Side-chain preferences of a minibinder against a bacterial carrier domain

A serine at the start of a helix marks the binding site on the target, a carrier domain-containing protein from Pseudomonadota. It lies in the motif where such domains typically receive their phosphopantetheine arm. The binder is an 86-residue miniprotein. All structures and outcomes here come from interface predictions, and no affinity has been measured.

Target sequence: MGDTEISLATLWAELLNVDRVGRHDHFFELGGHSLLAVSLIGRLRQEGIDANVKALFEQPTLWEYAEITERMEMVL

Starting binder sequence: SKSFEVSFSYEPKGEDPEMVEQILEVFKIFGEEVIEKNRNLSAKELKKLILKDLKREIKNGNLLPNIRALFKKILKDATFKVVEIN

Backbone model:
Amino acid sequence: MGDTEISLATLWAELLNVDRVGRHDHFFELGGHSLLAVSLIGRLRQEGIDANVKALFEQPTLWEYAEITERMEMVL
Amino acid sequence: SKSFEVSFSYEPKGEDPEMVEQILEVFKIFGEEVIEKNRNLSAKELKKLILKDLKREIKNGNLLPNIRALFKKILKDATFKVVEIN
Repeated sequence: MGDTEISLATLWAELLNVDRVGRHDHFFELGGHSLLAVSLIGRLRQEGIDANVKALFEQPTLWEYAEITERMEMVL
Repeated sequence: SKSFEVSFSYEPKGEDPEMVEQILEVFKIFGEEVIEKNRNLSAKELKKLILKDLKREIKNGNLLPNIRALFKKILKDATFKVVEIN
């Protein structure tokens, strides 16, 4: 299920204003910064993903962050 | 060498408390980055510079409109301190 990584790459590209984001690309090397990270977190939380900024600083590559933010959807 | 501690505190007033915590953490990180680049300044000068730079980034950054509004609201009412550490 690579949908999380694909969705995240699309979102990163939009927020960072770049054409594309590869799975080994680094959020902060592509021009990301702390305030922009909150926009990412806000978008992910709207989609039901329990994301946090600290995790992005610890694992800032796309594939690593996708693994951290990947979660089972709440089924209620 | 001089060290400084940056803190922002804000009591949620109907906002999502988890988003508030994320924003306060980012404000702290931002302030720490400014201090790292300007370690020759006093705590008073650093406080003014951090506030000025943070307002500029909130206004001009590539932020979602609802996030920008939340940043502005929290920054306006937050308790913000810069303290020199012995």

The serine, target S34, is followed along its helix by L35, V38, G42 and R45, with V53 and F57 nearby. Each round makes substitutions in the best binder so far, called the parent, and is judged against it.

1. M19R+V26L alters the binder's first helix, where M19 rests on target G42 and R45, and V26 sits among target S34, L35, V38 and V53. Predicted affinity falls, and the starting design remains the parent. No reliable binding geometry emerges. The new arginine may repel target R45, or leucine may crowd an enclosed position.

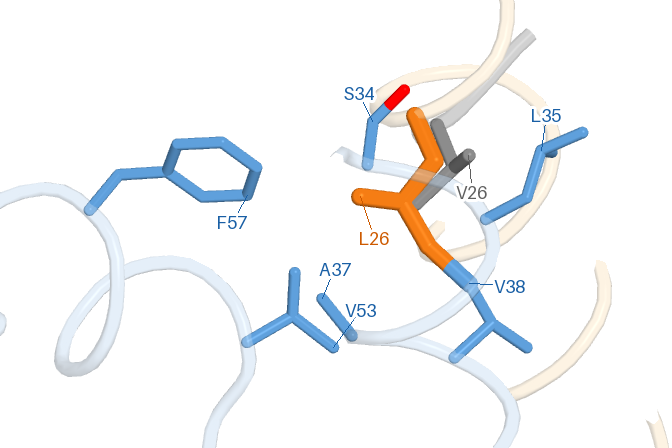
V26L beside target S34, L35, V38 and V53, with the old side chain gray, the new one orange and target residues blue. The close-ups each come from a single predicted structure, whose polar contacts are dashed; some don't hold up in repeat predictions, and the text doesn't count them.

2. In Q22N+I29L+I58Y+F71M, Q22 initially lies against target N52 and V53, hydrogen-bonding to the V53 backbone. I29 meets target F57, I58 grazes target L35, and F71 covers target L35 and V38. The set is predicted to be neutral and is not kept. Each replacement retains its predecessor's contacts, plausibly because an amide remains at 22 and nonpolar groups at 29 and 71.

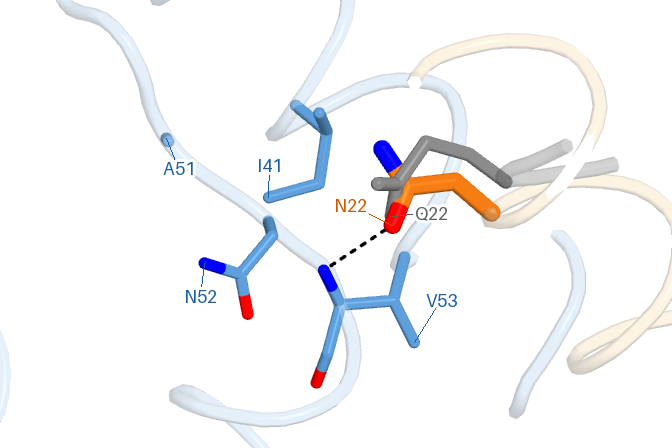
Q22N with target N52 and V53.

3. L63T+N66Q replaces a loop leucine lying on target L35 and a third-helix asparagine that brushes target Q46. Predicted affinity holds level, so the parent stays. Binder T63 only skims target L35, L36 and S39, and binder Q66 finds no lasting partner, suggesting that neither original contact is essential.

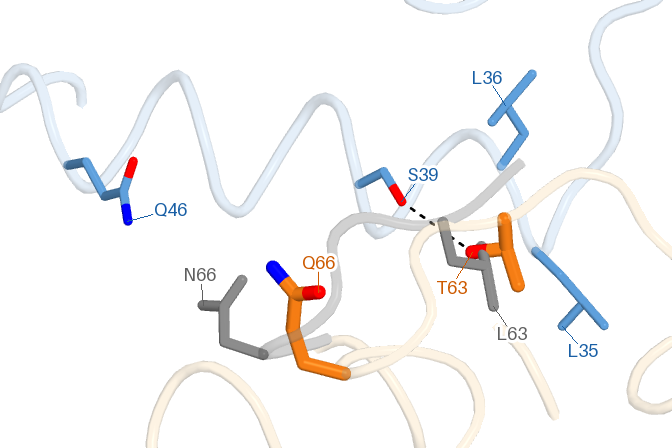
L63T+N66Q with target L35, L36, S39 and Q46.

4. D16I+M19K changes two neighbours of target R45: loop residue D16 forms a salt bridge with it, and M19 lies against it and target G42. The pair is predicted to be deleterious and is discarded. The complex cannot be modelled with confidence. Removing an acid while adding a base beside an arginine is a plausible cause.

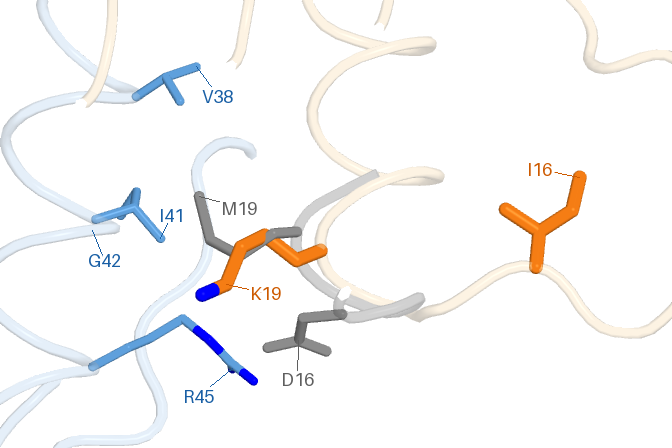
D16I+M19K, overlaid on the parent's pose, with target G42 and R45.

5. E18F+F71M replaces a first-helix glutamate that pairs with target R45 but sits near the like-charged target D50, together with the phenylalanine over target L35 and V38. Predicted affinity rises sharply, and this variant becomes the parent. Binder F18 lies across target I41, R45 and D50, while binder M71 keeps the earlier contacts. Binder M19, I23 and E25 newly reach target I41, V38 and V53, respectively. A ring can cover nonpolar surface without repelling the aspartate. Since F71M belonged to a neutral set in round 2, E18F is the likelier contributor, although it is not isolated.

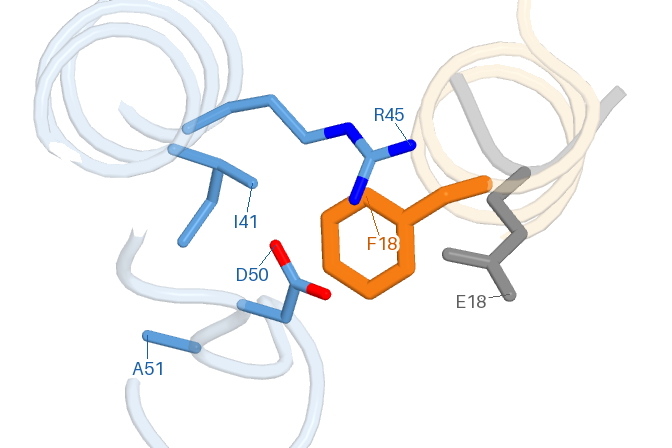
E18F with target I41, R45 and D50.

6. F18E+M19L+E33K+D77K alters F18, on target I41, R45 and D50, and M19, on target I41, G42 and R45. Binder E33 grazes target S34, and binder D77 has no regular partner. The combination is predicted to be strongly deleterious and is dropped. Binder E18 regains its salt bridge but again approaches target D50, binder L19 makes only glancing contacts, and neither lysine engages. Lost coverage of target I41 probably contributes.

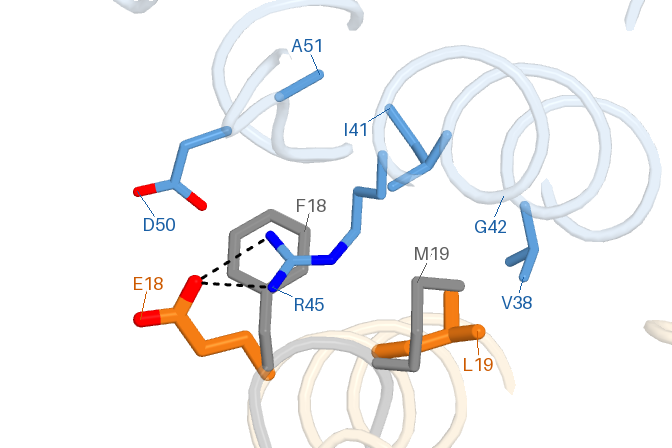
F18E+M19L with target I41, G42, R45 and D50.

7. I29R+I67M exchanges the isoleucines facing target F57 and V38, respectively. Predicted affinity is essentially unchanged, as is the choice of parent. Binder R29 still lies on target F57, perhaps through its aliphatic stem, and binder M67 spans target V38 and S39.

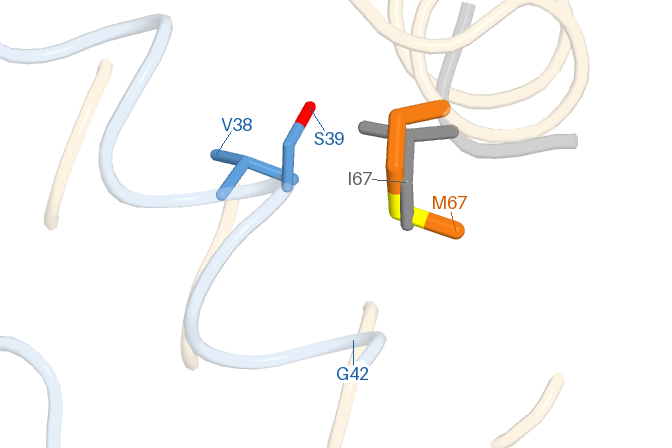
I67M with target V38 and S39.

8. L54K+I67Y concerns a second-helix leucine against target L35 and the third-helix isoleucine against target V38. The predicted effect is neutral, and neither substitution is retained. The lysine merely brushes target S34, while the tyrosine covers target V38 and G42. Binder E57 gains contact with target H33 and a hydrogen bond to target S34, which may offset reduced packing on L35.

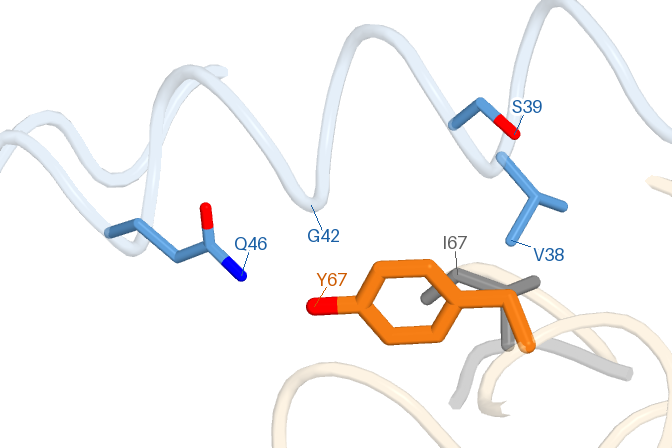
I67Y with target V38 and G42.

9. F18E+I23V+E33R+T79I replaces the ring over target I41, R45 and D50 and shortens I23, which meets target V38. Binder E33 brushes target S34, while strand residue T79 makes no consistent contact. Predicted affinity falls, and the parent stands. Binder E18 packs only against target R45, binder M19 leaves target I41, and the other replacements contribute little contact. As in round 6, losing the ring is a likely cause.

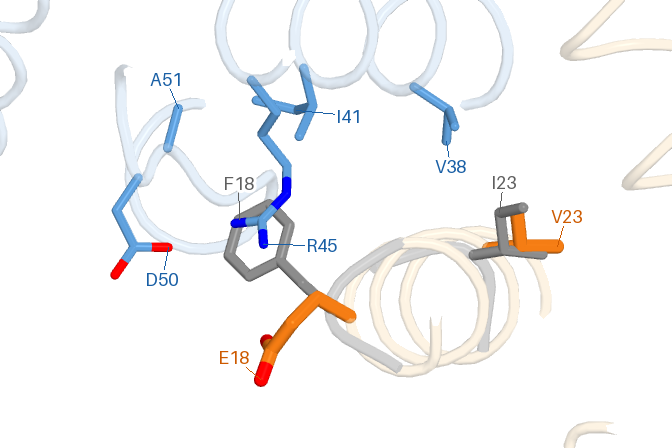
F18E+I23V with target V38, I41, R45 and D50.

10. I29L+M71I varies the residues lying on target F57 and on target L35 and V38, respectively. The pair is predicted to be neutral and is set aside. Binder L29 keeps its partner, whereas binder I71 reaches only target V38. Some variation in nonpolar shape appears tolerable.

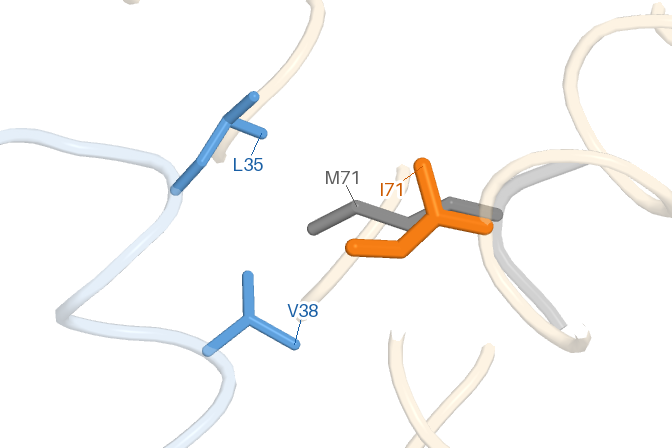
M71I with target L35 and V38.

11. I23Y+L64E changes I23, against target V38, and loop residue L64, which packs on target S39 and R43 and hydrogen-bonds to S39 through its backbone. This variant is predicted to be deleterious and is not adopted. Binder Y23 still meets target V38. Binder E64 forms a salt bridge with target R43, but the S39 hydrogen bond disappears. That loss or the tyrosine's bulk may outweigh the new charge pair.

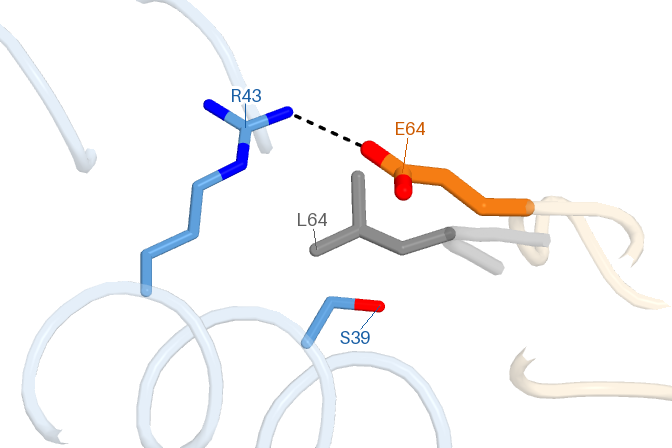
L64E with target S39 and R43.

12. F18Y+F27W+I29H+N66Q involves F18 on target I41, R45 and D50, F27 with no stable contact, I29 on target F57, and N66 grazing target Q46. Predicted affinity stays about the same, leaving the parent in place. Binder Y18 gives up target I41 but hydrogen-bonds to the backbone of target D50 and A51, possibly an even exchange. Binder H29 retains target F57, and the other two replacements touch the target only lightly.

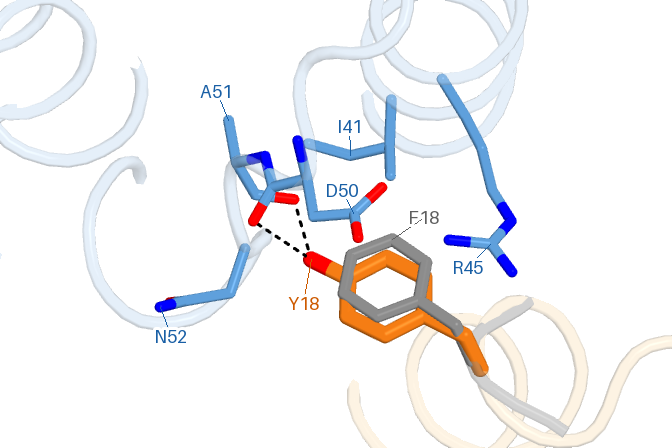
F18Y with target I41, R45, D50 and A51.

13. Q22M+I29A+N62D+N66A replaces Q22 and N62, which hydrogen-bond to the target backbone at V53 and L15, respectively. Q22 also packs on target I41 and V53, I29 meets target F57, and N66 skims target Q46. Predicted affinity falls steeply, and the variant is rejected. No dependable pose is found. Neither methionine nor aspartate can donate a hydrogen bond as an amide does, and alanine offers F57 little surface, but these possible causes cannot be separated.

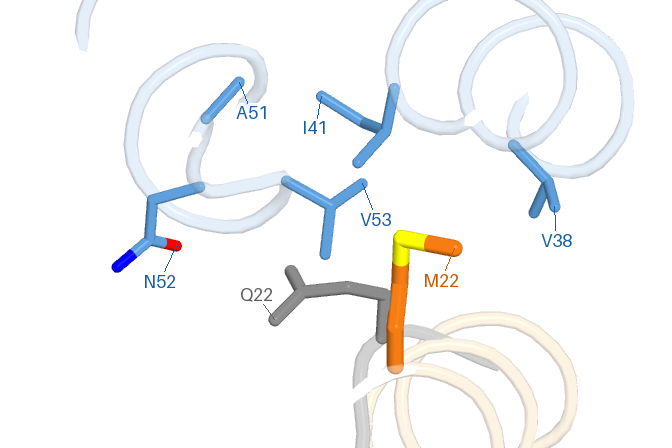
Q22M with target I41, N52 and V53.

14. Q22T+V26R changes the glutamine bonded to the target V53 backbone and the valine enclosed by target S34, L35, V38 and V53. The substitutions are predicted to be strongly deleterious and are abandoned. The binder's placement is again uncertain. Threonine may be unable to reach the backbone, and arginine would put bulk and charge into a confined, largely nonpolar space.

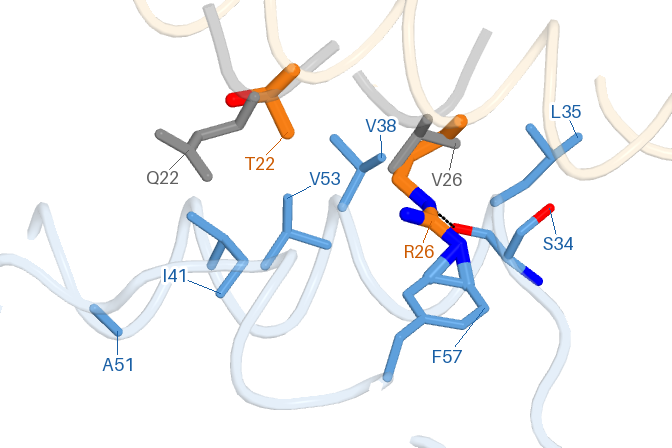
Q22T+V26R with target S34, L35, V38 and V53.

15. V26G+I29L replaces that same enclosed valine and the isoleucine on target F57. The pair is predicted to be beneficial and defines a new parent. The backbone of binder G26 hydrogen-bonds to target S34, and binder L29 contacts target V53 and F57, although binder I23 and I67 lose packing on target V38. Removing the side chain may let the helix approach the serine more closely. I29L appeared in two neutral sets, which points toward the glycine without proving its role.

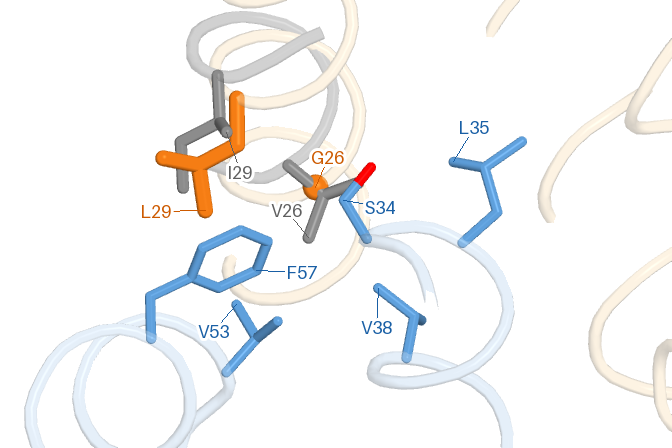
V26G+I29L with target S34, V38, V53 and F57.

16. I23V+E33K+V34I+L64A alters I23, now only grazing target V38, and binder E33 and V34, neither in sustained contact. L64 packs on target S39 and R43 and bonds to S39 through its backbone. Predicted affinity rises, and all four substitutions are kept. Binder A64 preserves the hydrogen bond without the leucine's packing, and the other three gain no contacts. The contacts do not explain this improvement.

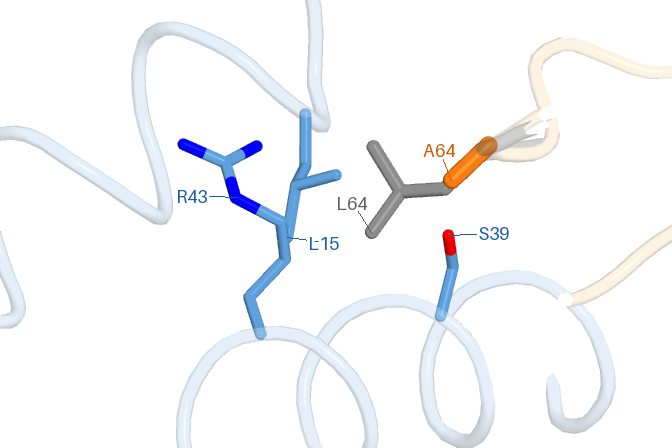
L64A with target S39 and R43.

The round 16 variant is the best design overall, with a confidently modelled interface and much higher predicted affinity than the start. It carries E18F+I23V+V26G+I29L+E33K+V34I+L64A+F71M.

Final binder sequence: SKSFEVSFSYEPKGEDPFMVEQVLEGFKLFGEKIIEKNRNLSAKELKKLILKDLKREIKNGNLAPNIRALMKKILKDATFKVVEIN

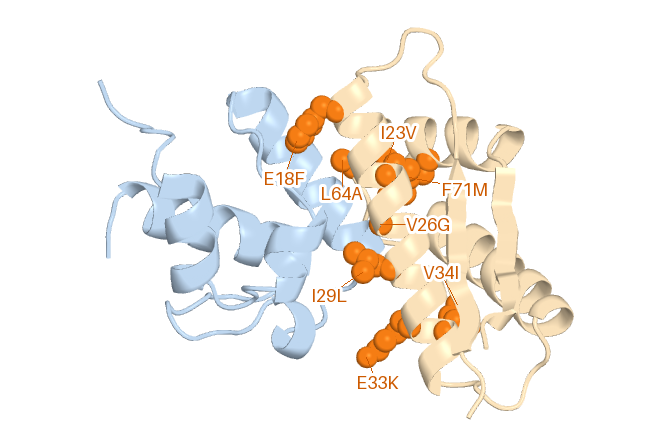
The final complex, with the target pale blue, the binder pale orange and side chains differing from the start as orange spheres.

Because substitutions were made in groups, the preferences for individual positions are inferences. Around target I41, R45 and D50, the predictions favor an aromatic ring at binder position 18, flanked by the acidic D16 and the nonpolar M19. They favor amides at binder positions 22 and 62 for bonding to the target backbone, and glycine at 26 beside target S34. Binder position 29 accepts varied side chains large enough to reach target F57. Target L35 and V38 are covered by nonpolar binder residues, including F30 and M71, while alanine suffices at binder position 64 when its backbone bond to target S39 survives. The predictions disfavor variants with glutamate at binder position 18 or 64, a positive charge at 19, a side chain larger than valine at 26, or no amide at 22.